Side-chain swaps in a nanobody designed against a BlaI family regulator

The target is a BlaI family transcriptional regulator from the Bacteroidota/Chlorobiota group.

Target sequence: MRNPLTPLGGTEMEVLRHVWALGRATVREVHDRIQSDRRLAYTTVMTVMKNLAEKDYLAYERDGQTYVYTAKRRPEDVRGSVLSGILDKVFGGDPASLVQTLVDADLSDADRQRLRAIVDGFDAPEASGAPDPSDDA

Starting nanobody, numbered sequentially along the chain: QVQLQESGGGLVQAGGSLRLSCVASGRTISSDLMVWFRQAPGKERKFVAAIYRSGTNYAESVKGRFTISRDNAKNTVHLQMNSLKPEDTAVYYCHSFDFSNVAQYWGKGTQVTVSS

Here is the predicted structure of the unmutated complex.
């Protein structure tokens, strides 16, 4: 069982997506990219990046006089953790209930396929080659 | 910029009814998974009800008494709470999950107190 990642709000996800796009990112670089879409204070971006590091989404290191941030989590890891949390908290850990509710909705084919893959991965053990699981794992 | 604002909480006697509302601003929530959670003092936050488009799911403890609904024109989700019991006493939180951006939003909560 994995510990779920701390949930992120929209601004936190927006900042994290820019770090993913940049690979290695300073606060200034992330701020510059966000400003192309909307106004957000530099100090807000700085605070969000520090908070993301505290929440184990980013690491940082010194490069001269500047801190450079890198992502500790891949986009698919974050998406999987969030969906696993929803499965547990909202659907009682029952993948069939989750799929039923979301299939009744008007989802895109891509979203359905991604959801199916997460549900299938939830049931698949990562253990190396133990060929004798119980039939209710 | 995105805000969820709950309202409709208060003090009510057992057997009574309340209707909670959660109004969103800063984004359209019509395609979000909307969830009500509640948290009693000293307890962890627990699932109450969820709505995704027309699909709904309820915690067993509220099934048949609570109804979640959505008013997309007003960017609002409601929780109709009937036959209230003292054990329904909690802070009720509105929660939004945006599947497209993998982002979550929380309201600040509204207190519901059910007296015997």
């Amino acid at each position: 069982m994995r510990n779920p990642l701390t949930p992120l709000g929209g601004t936190e996800m927006e900042v994290l997506r820019h770090v993913w796009a940049l690979g290695r990112a300073t606060v200034r670089e992330v701020h510059d990219r966000i400003q192309s879409d909307r106004r957000l204070a530099y100090t807000t971006v700085m605070t969000v990046m520090k908070n993301l590091a505290e929440k184990d989404y980013l690491a940082y290191e010194r490069d001269g006089q500047t801190y450079v941030y890198t992502a500790k989590r891949r986009p698919e890891d974050v998406r999987g953790s969030v969906l696993s949390g929803i499965l547990d908290k909202v659907f009682g850990g029952d993948p069939a209930s989750l799929v039923q509710t979301l299939v009744d909705a008007d989802l895109s084919d891509a979203d359905r396929q991604r959801l199916r893959a997460i549900v299938d991965g939830f049931d698949a053990p990562e253990a190396s080659g133990a060929p004798d699981p119980s039939d209710d794992a | 910029q995105v805000q969820l604002q709950e309202s409709g909480g208060g003090l009510v006697q057992a057997g009574g009814s309340l209707r909670l509302s959660c109004v969103a601003s800063g984004r359209t929530i019509s395609s979000d998974l909307m969830v009500w959670f509640r948290q009693a003092p000293g307890k962890e936050r627990k699932f109450v009800a969820a709505i995704y488009r027309s699909g709904t799911n309820y915690a067993e403890s509220v099934k048949g008494r609570f109804t979640i609904s959505r008013d997309n024109a007003k960017n609002t989700v409601h929780l109709q709470m009937n036959s209230l019991k003292p054990e329904d006493t909690a802070v009720y939180y509105c929660h939004s999950f945006d599947f497209s951006n993998v982002a979550q939003y929380w309201g600040k909560g509204t207190q519901v107190t059910v007296s015997s």

Nothing here has been tested in an assay; all structures and effects on binding are model predictions.

Round 1 tests Y52R + Y105Q, and predicted affinity is essentially unchanged. In the binder's CDR2, Tyr52 lies against target Leu102, Ala105 and Leu107. Arg52 keeps only Leu102 of these, adding a hydrogen bond to its backbone and a salt bridge to target Asp104. In CDR3, Gln105 lacks the tyrosine's contact with target Gly10, and neighboring Gln104 lets go of target Pro7 and Leu8. Gains and losses may cancel, and the starting sequence remains the working design.

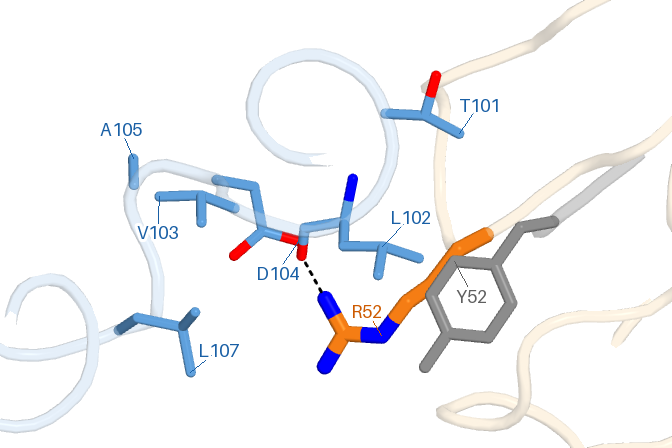
Y52R beside target Leu102, Asp104, Ala105 and Leu107, with the old side chain gray, the new one orange and target residues blue. In every panel, a dashed line is a polar contact in that particular model; the text goes by what most predictions agree on, which may be fewer bonds.

Round 2 tests Y52R + F97L, and predicted affinity rises. Arg52 again keeps target Leu102, this time without the salt bridge. In CDR3, Phe97 touches target Ile86, whereas Leu97 reaches both Ile86 and Val82, and binder Leu33 gains target Leu102. A branched aliphatic side chain may fit this nonpolar helical surface better than a flat ring, although neither swap is tested alone. Both enter the working design.

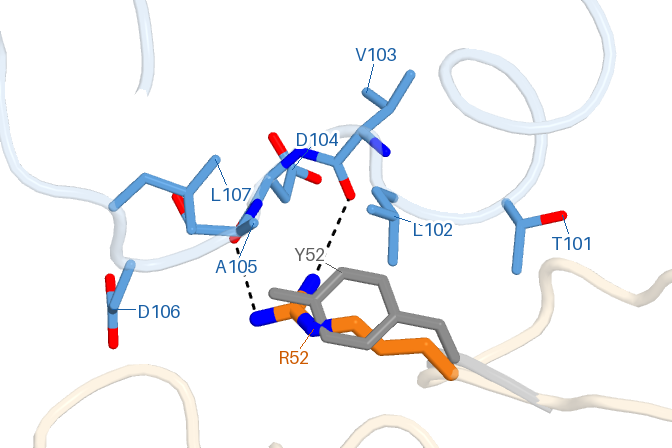
Y52R near target Thr101, Leu102, Asp104 and Ala105.

In round 3, N57A makes predicted affinity fall sharply. The binder's Asn57, in CDR2, hydrogen-bonds to the backbone of target Val90 and rests against Phe91. Alanine has no amide for that bond and less reach, which may explain why the variant cannot be placed reliably on the target. Asn57 stays.

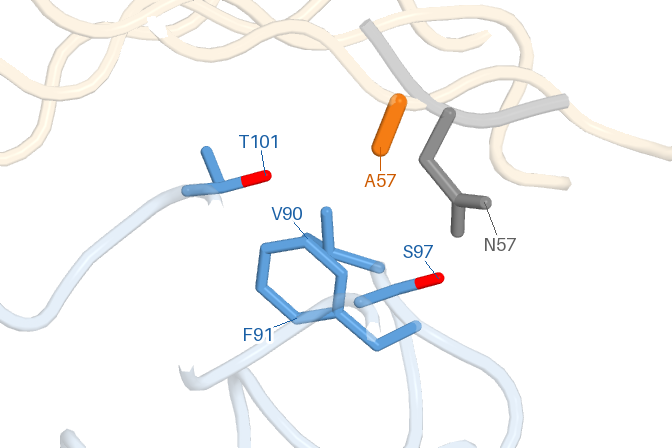
N57A near target Val90, Phe91, Ser97 and Thr101.

Round 4 introduces L33E, and predicted affinity falls steeply. Leu33, in the binder's CDR1, touches target Leu102 and lies near Ile86 and Phe91. With glutamate there, no dependable binding arrangement emerges. The likely cause is the cost of taking a carboxylate out of water and placing it among nonpolar side chains. The swap is dropped.

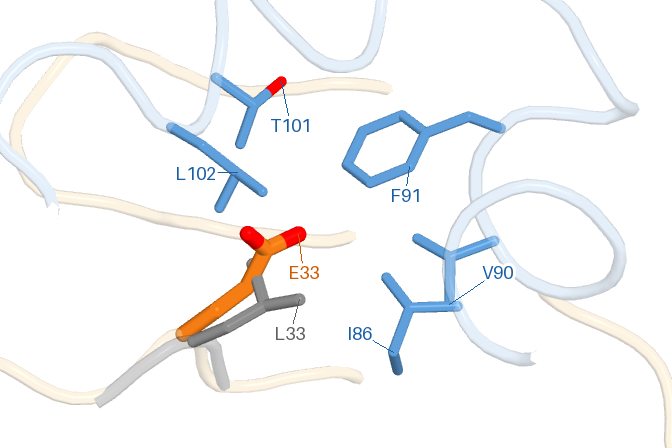
L33E laid onto the earlier design's pose, near target Ile86, Val90, Phe91 and Leu102.

With R52H + N101I in round 5, predicted affinity holds roughly level. His52 touches target Leu102 just as the arginine does. In CDR3, Asn101 lies against target Arg17 and hydrogen-bonds to it through the binder's backbone, while Ile101 only grazes Gly10, Met13 and Arg17. Binder Leu33 also loses target Leu102, and binder Leu97 loses Val82. The contacts do not explain why these losses cost so little. Neither swap is carried forward.

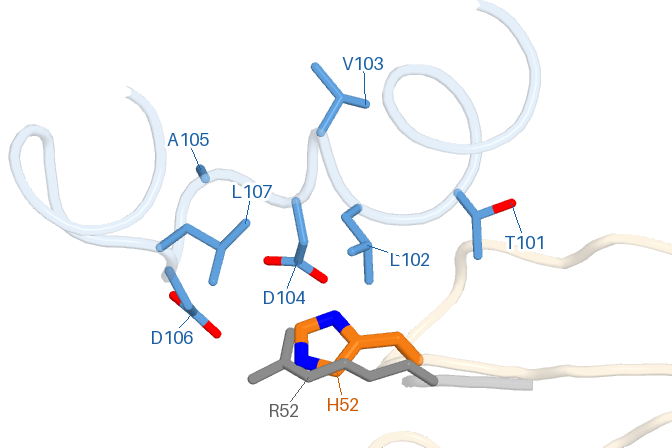
R52H beside target Thr101, Leu102, Asp104 and Ala105.

Round 6 combines A103Y + Q104L in CDR3, and the result is a large fall in predicted affinity. In the working design, Ala103 touches target Met13, while Gln104 rests on target Pro7 and forms a backbone-to-backbone hydrogen bond with Leu8. The variant's position on the target is too uncertain for contacts to be assigned. A tyrosine ring may crowd this close approach, or leucine may disturb the backbone pairing, but the two effects cannot be separated. Both swaps are discarded.

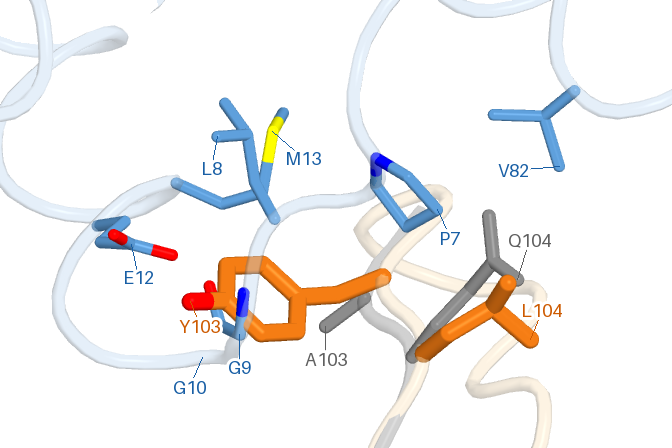
A103Y + Q104L laid onto the earlier design's pose, near target Pro7, Leu8, Gly10 and Met13.

Round 7 makes the single CDR3 swap V102M, and predicted affinity rises. Val102 touches target Arg79 and Val82, and the longer, flexible methionine keeps both while extending to Leu83. The binder also shifts on the target: Leu33 moves from target Leu102 to Phe91 and Thr101, Arg52 moves from target Leu102 to Gln100, and Asn57 loses its hydrogen bond to Val90. Fuller coverage of the nonpolar helix face plausibly helps, though the shift may contribute too. Met102 joins the working design.

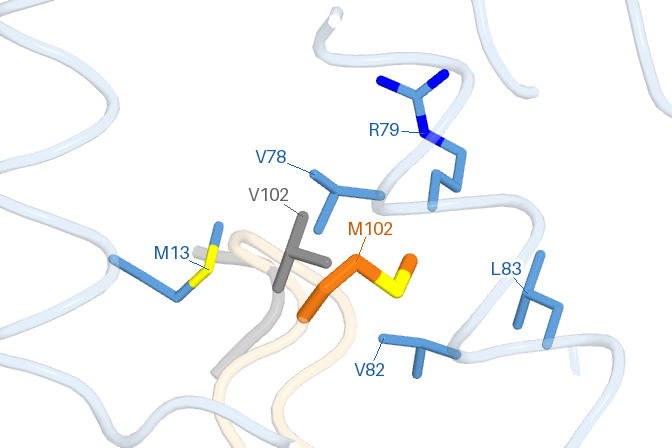
V102M beside target Arg79, Val82 and Leu83.

In round 8, A103E causes predicted affinity to fall. The binder's Ala103 now sits against target Gly9. Glutamate instead touches Gly10 and Met13 and forms a salt bridge with Arg17. Elsewhere, binder Leu33 and Arg52 return to target Leu102, giving up the contacts gained in round 7. An exposed salt bridge often yields little once the loss of water is paid for, and a small side chain may simply fit better here. Ala103 is retained.

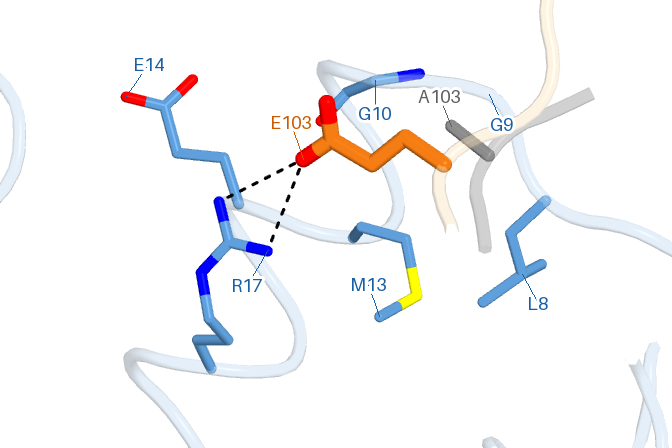
A103E near target Gly9, Gly10, Met13 and Arg17.

Round 9 tests M102E, and predicted affinity falls. The glutamate keeps the methionine's contacts with target Arg79 and Val82, adds Met13 and forms a salt bridge with Arg79, but it loses Leu83. Binder Ser54 and Ser100 gain hydrogen bonds to target Gln100 and the Asp106 backbone, respectively. These polar gains apparently do not make up for putting a charge where a nonpolar side chain covered the helix. The working design keeps Met102.

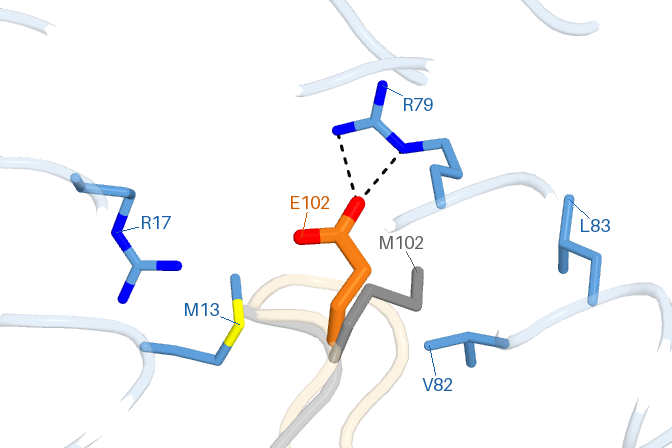
M102E beside target Met13, Arg79, Val82 and Leu83.

For F99V in round 10, predicted affinity rises substantially. The binder's Phe99, in CDR3, spans target Leu83, Thr101, Leu102 and Ala105, whereas valine touches only Ala105 and Leu107 in the target's loop. Binder Met102 now reaches target Leu115, although Arg52 loses a hydrogen bond to target Thr101 and Leu97 loses Val82. The ring may have been too bulky for this site, with a compact nonpolar side chain letting CDR3 settle more closely. Val99 is carried forward.

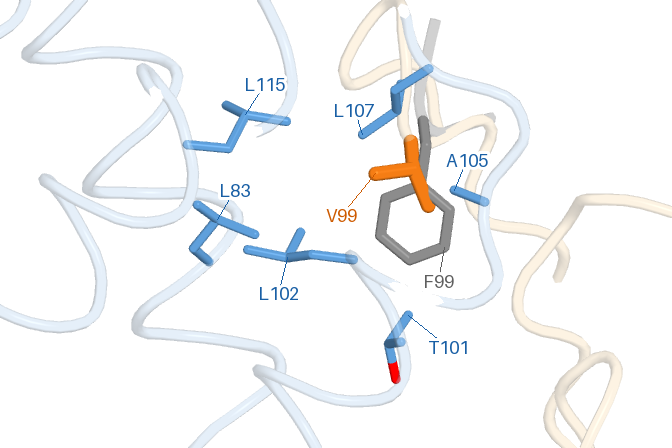
F99V among target Leu83, Thr101, Leu102, Ala105 and Leu107.

Round 11 introduces V35Q in CDR1, and predicted affinity falls a long way. The binder's Val35 sits against target Val90, a match between small nonpolar groups, but glutamine hardly reaches it. The binder shifts, with Leu33 trading target Phe91 and Thr101 for Leu102 and Arg52 losing target Gln100. Binder Arg53 gains a salt bridge to target Asp104. A longer, polar side chain seems poorly suited to the Val90 surface, and Val35 stays.

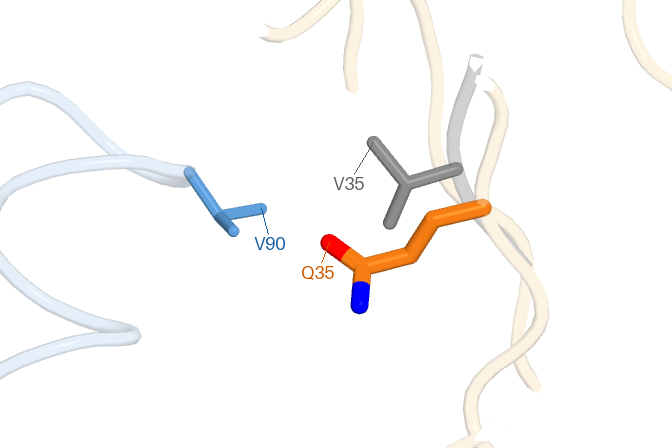
V35Q beside target Val90.

Under R53Y + M102F in round 12, predicted affinity falls. In CDR2, Arg53 lies against target Asp104 and hydrogen-bonds to its backbone, while Tyr53 bonds to Asp106 instead. Binder Ser54 also loses its backbone hydrogen bond to Asp104. Phe102 preserves the methionine's contacts with target Arg79, Val82 and Leu83 but misses Leu115, perhaps because a rigid ring cannot follow the same path. Either swap could account for the decline, and neither is kept.

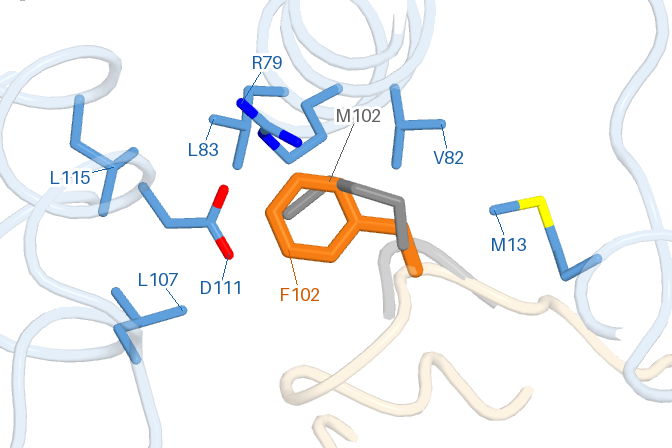
M102F near target Arg79, Val82, Leu83 and Leu115.

Round 13 tests R52Q, which brings a sharp fall in predicted affinity. By this stage the binder's Arg52 lies along target Gln100, Thr101 and Asp104 and forms a salt bridge with Asp104. The shorter, neutral glutamine touches only Thr101 and Ala105. Binder Ser54 loses its backbone bond to Asp104, and Met102 loses target Leu115. Histidine was tolerated in round 5, alongside another swap and before this salt bridge was in place, so arginine's value probably depends on the current binding geometry. Arg52 remains.

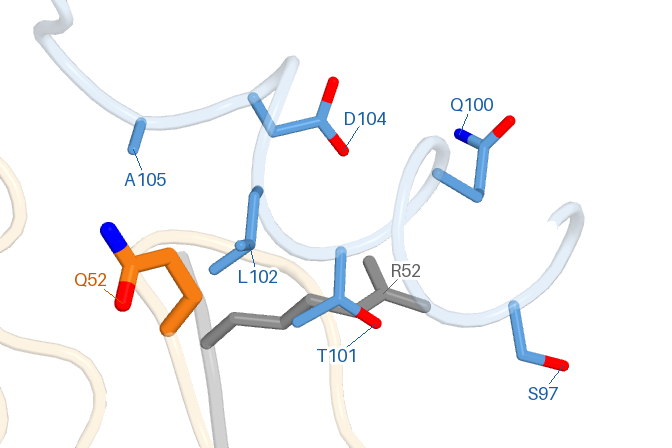
R52Q near target Gln100, Thr101, Asp104 and Ala105.

In round 14, L33F + N101D makes predicted affinity fall heavily. The binder's Leu33 touches target Ile86, Phe91 and Thr101. Phenylalanine keeps Ile86 and Phe91 and exchanges Thr101 for target Val90 and Leu102. Asp101 turns the asparagine's hydrogen bond with target Arg17 into a salt bridge. Both changes look favorable locally, but binder Arg52 loses target Gln100, Thr101 and its Asp104 salt bridge, bonding to the Leu102 backbone instead. The larger ring may displace CDR2, though the aspartate's part is unresolved. The pair is dropped.

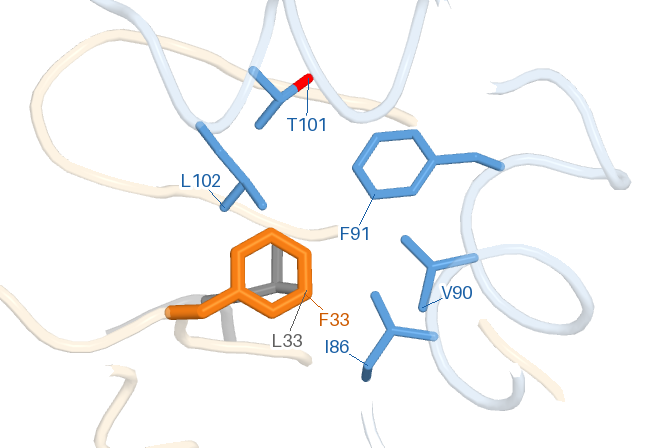
L33F among target Ile86, Val90, Phe91, Thr101 and Leu102.

Round 15 tests V99T, and predicted affinity falls markedly. Threonine has nearly the shape of valine, with a hydroxyl in place of a methyl group. Where Val99 sits against target Ala105 and Leu107, Thr99 only brushes Thr101, Leu102 and Ala105, and binder Met102 again loses target Leu115. Together with round 10, this suggests that the site needs a side chain that is nonpolar as well as compact. Val99 is kept.

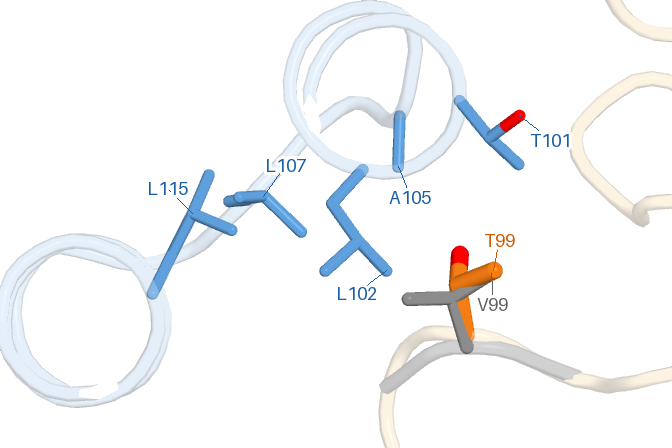
V99T near target Thr101, Leu102, Ala105 and Leu107.

The best design is the one reached in round 10, carrying Y52R + F97L + F99V + V102M. Its predicted affinity is far above that of the starting nanobody, and its interface is modelled with confidence.

Final sequence: QVQLQESGGGLVQAGGSLRLSCVASGRTISSDLMVWFRQAPGKERKFVAAIRRSGTNYAESVKGRFTISRDNAKNTVHLQMNSLKPEDTAVYYCHSLDVSNMAQYWGKGTQVTVSS

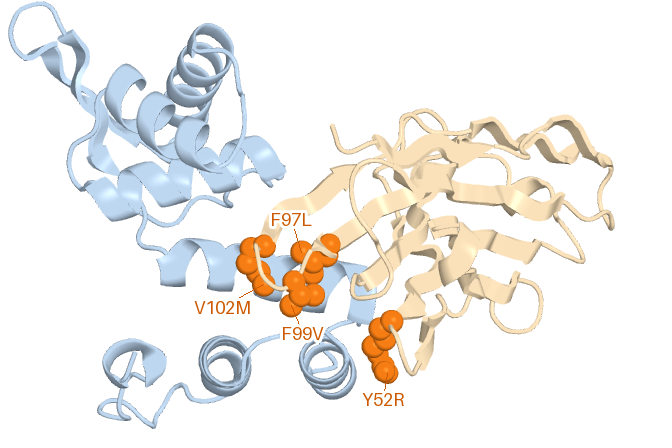
The whole final complex, with the target pale blue, the binder pale orange and side chains that differ from the start as orange spheres.

Against this target, the predictions favor a nonpolar core of well-sized side chains. Binder Leu33 and Leu97 cover target Ile86, with Leu33 also reaching Phe91, while binder Val35 and framework Phe47 meet target Val90. Position 99 of the binder does best with compact valine against target Ala105 and Leu107, and position 102 with long, flexible methionine running from target Arg79, Val82 and Leu83 to Leu115.

Around that core, the predictions favor arginine at binder position 52, joined by Arg53 and Ser54 at target Asp104, and asparagine at 57 beside target Phe91 and Ser97. Binder Ala103 and Gln104 are best left against the target's Pro7 to Gly9 loop. The changes to avoid are polar or charged side chains at binder positions 33, 35, 99 and 102, a bulky ring at 99, and the shorter glutamine at 52 or alanine at 57. Added acidic residues aimed at target Arg17 or Arg79 form salt bridges, but every variant carrying such a bridge has lower predicted affinity.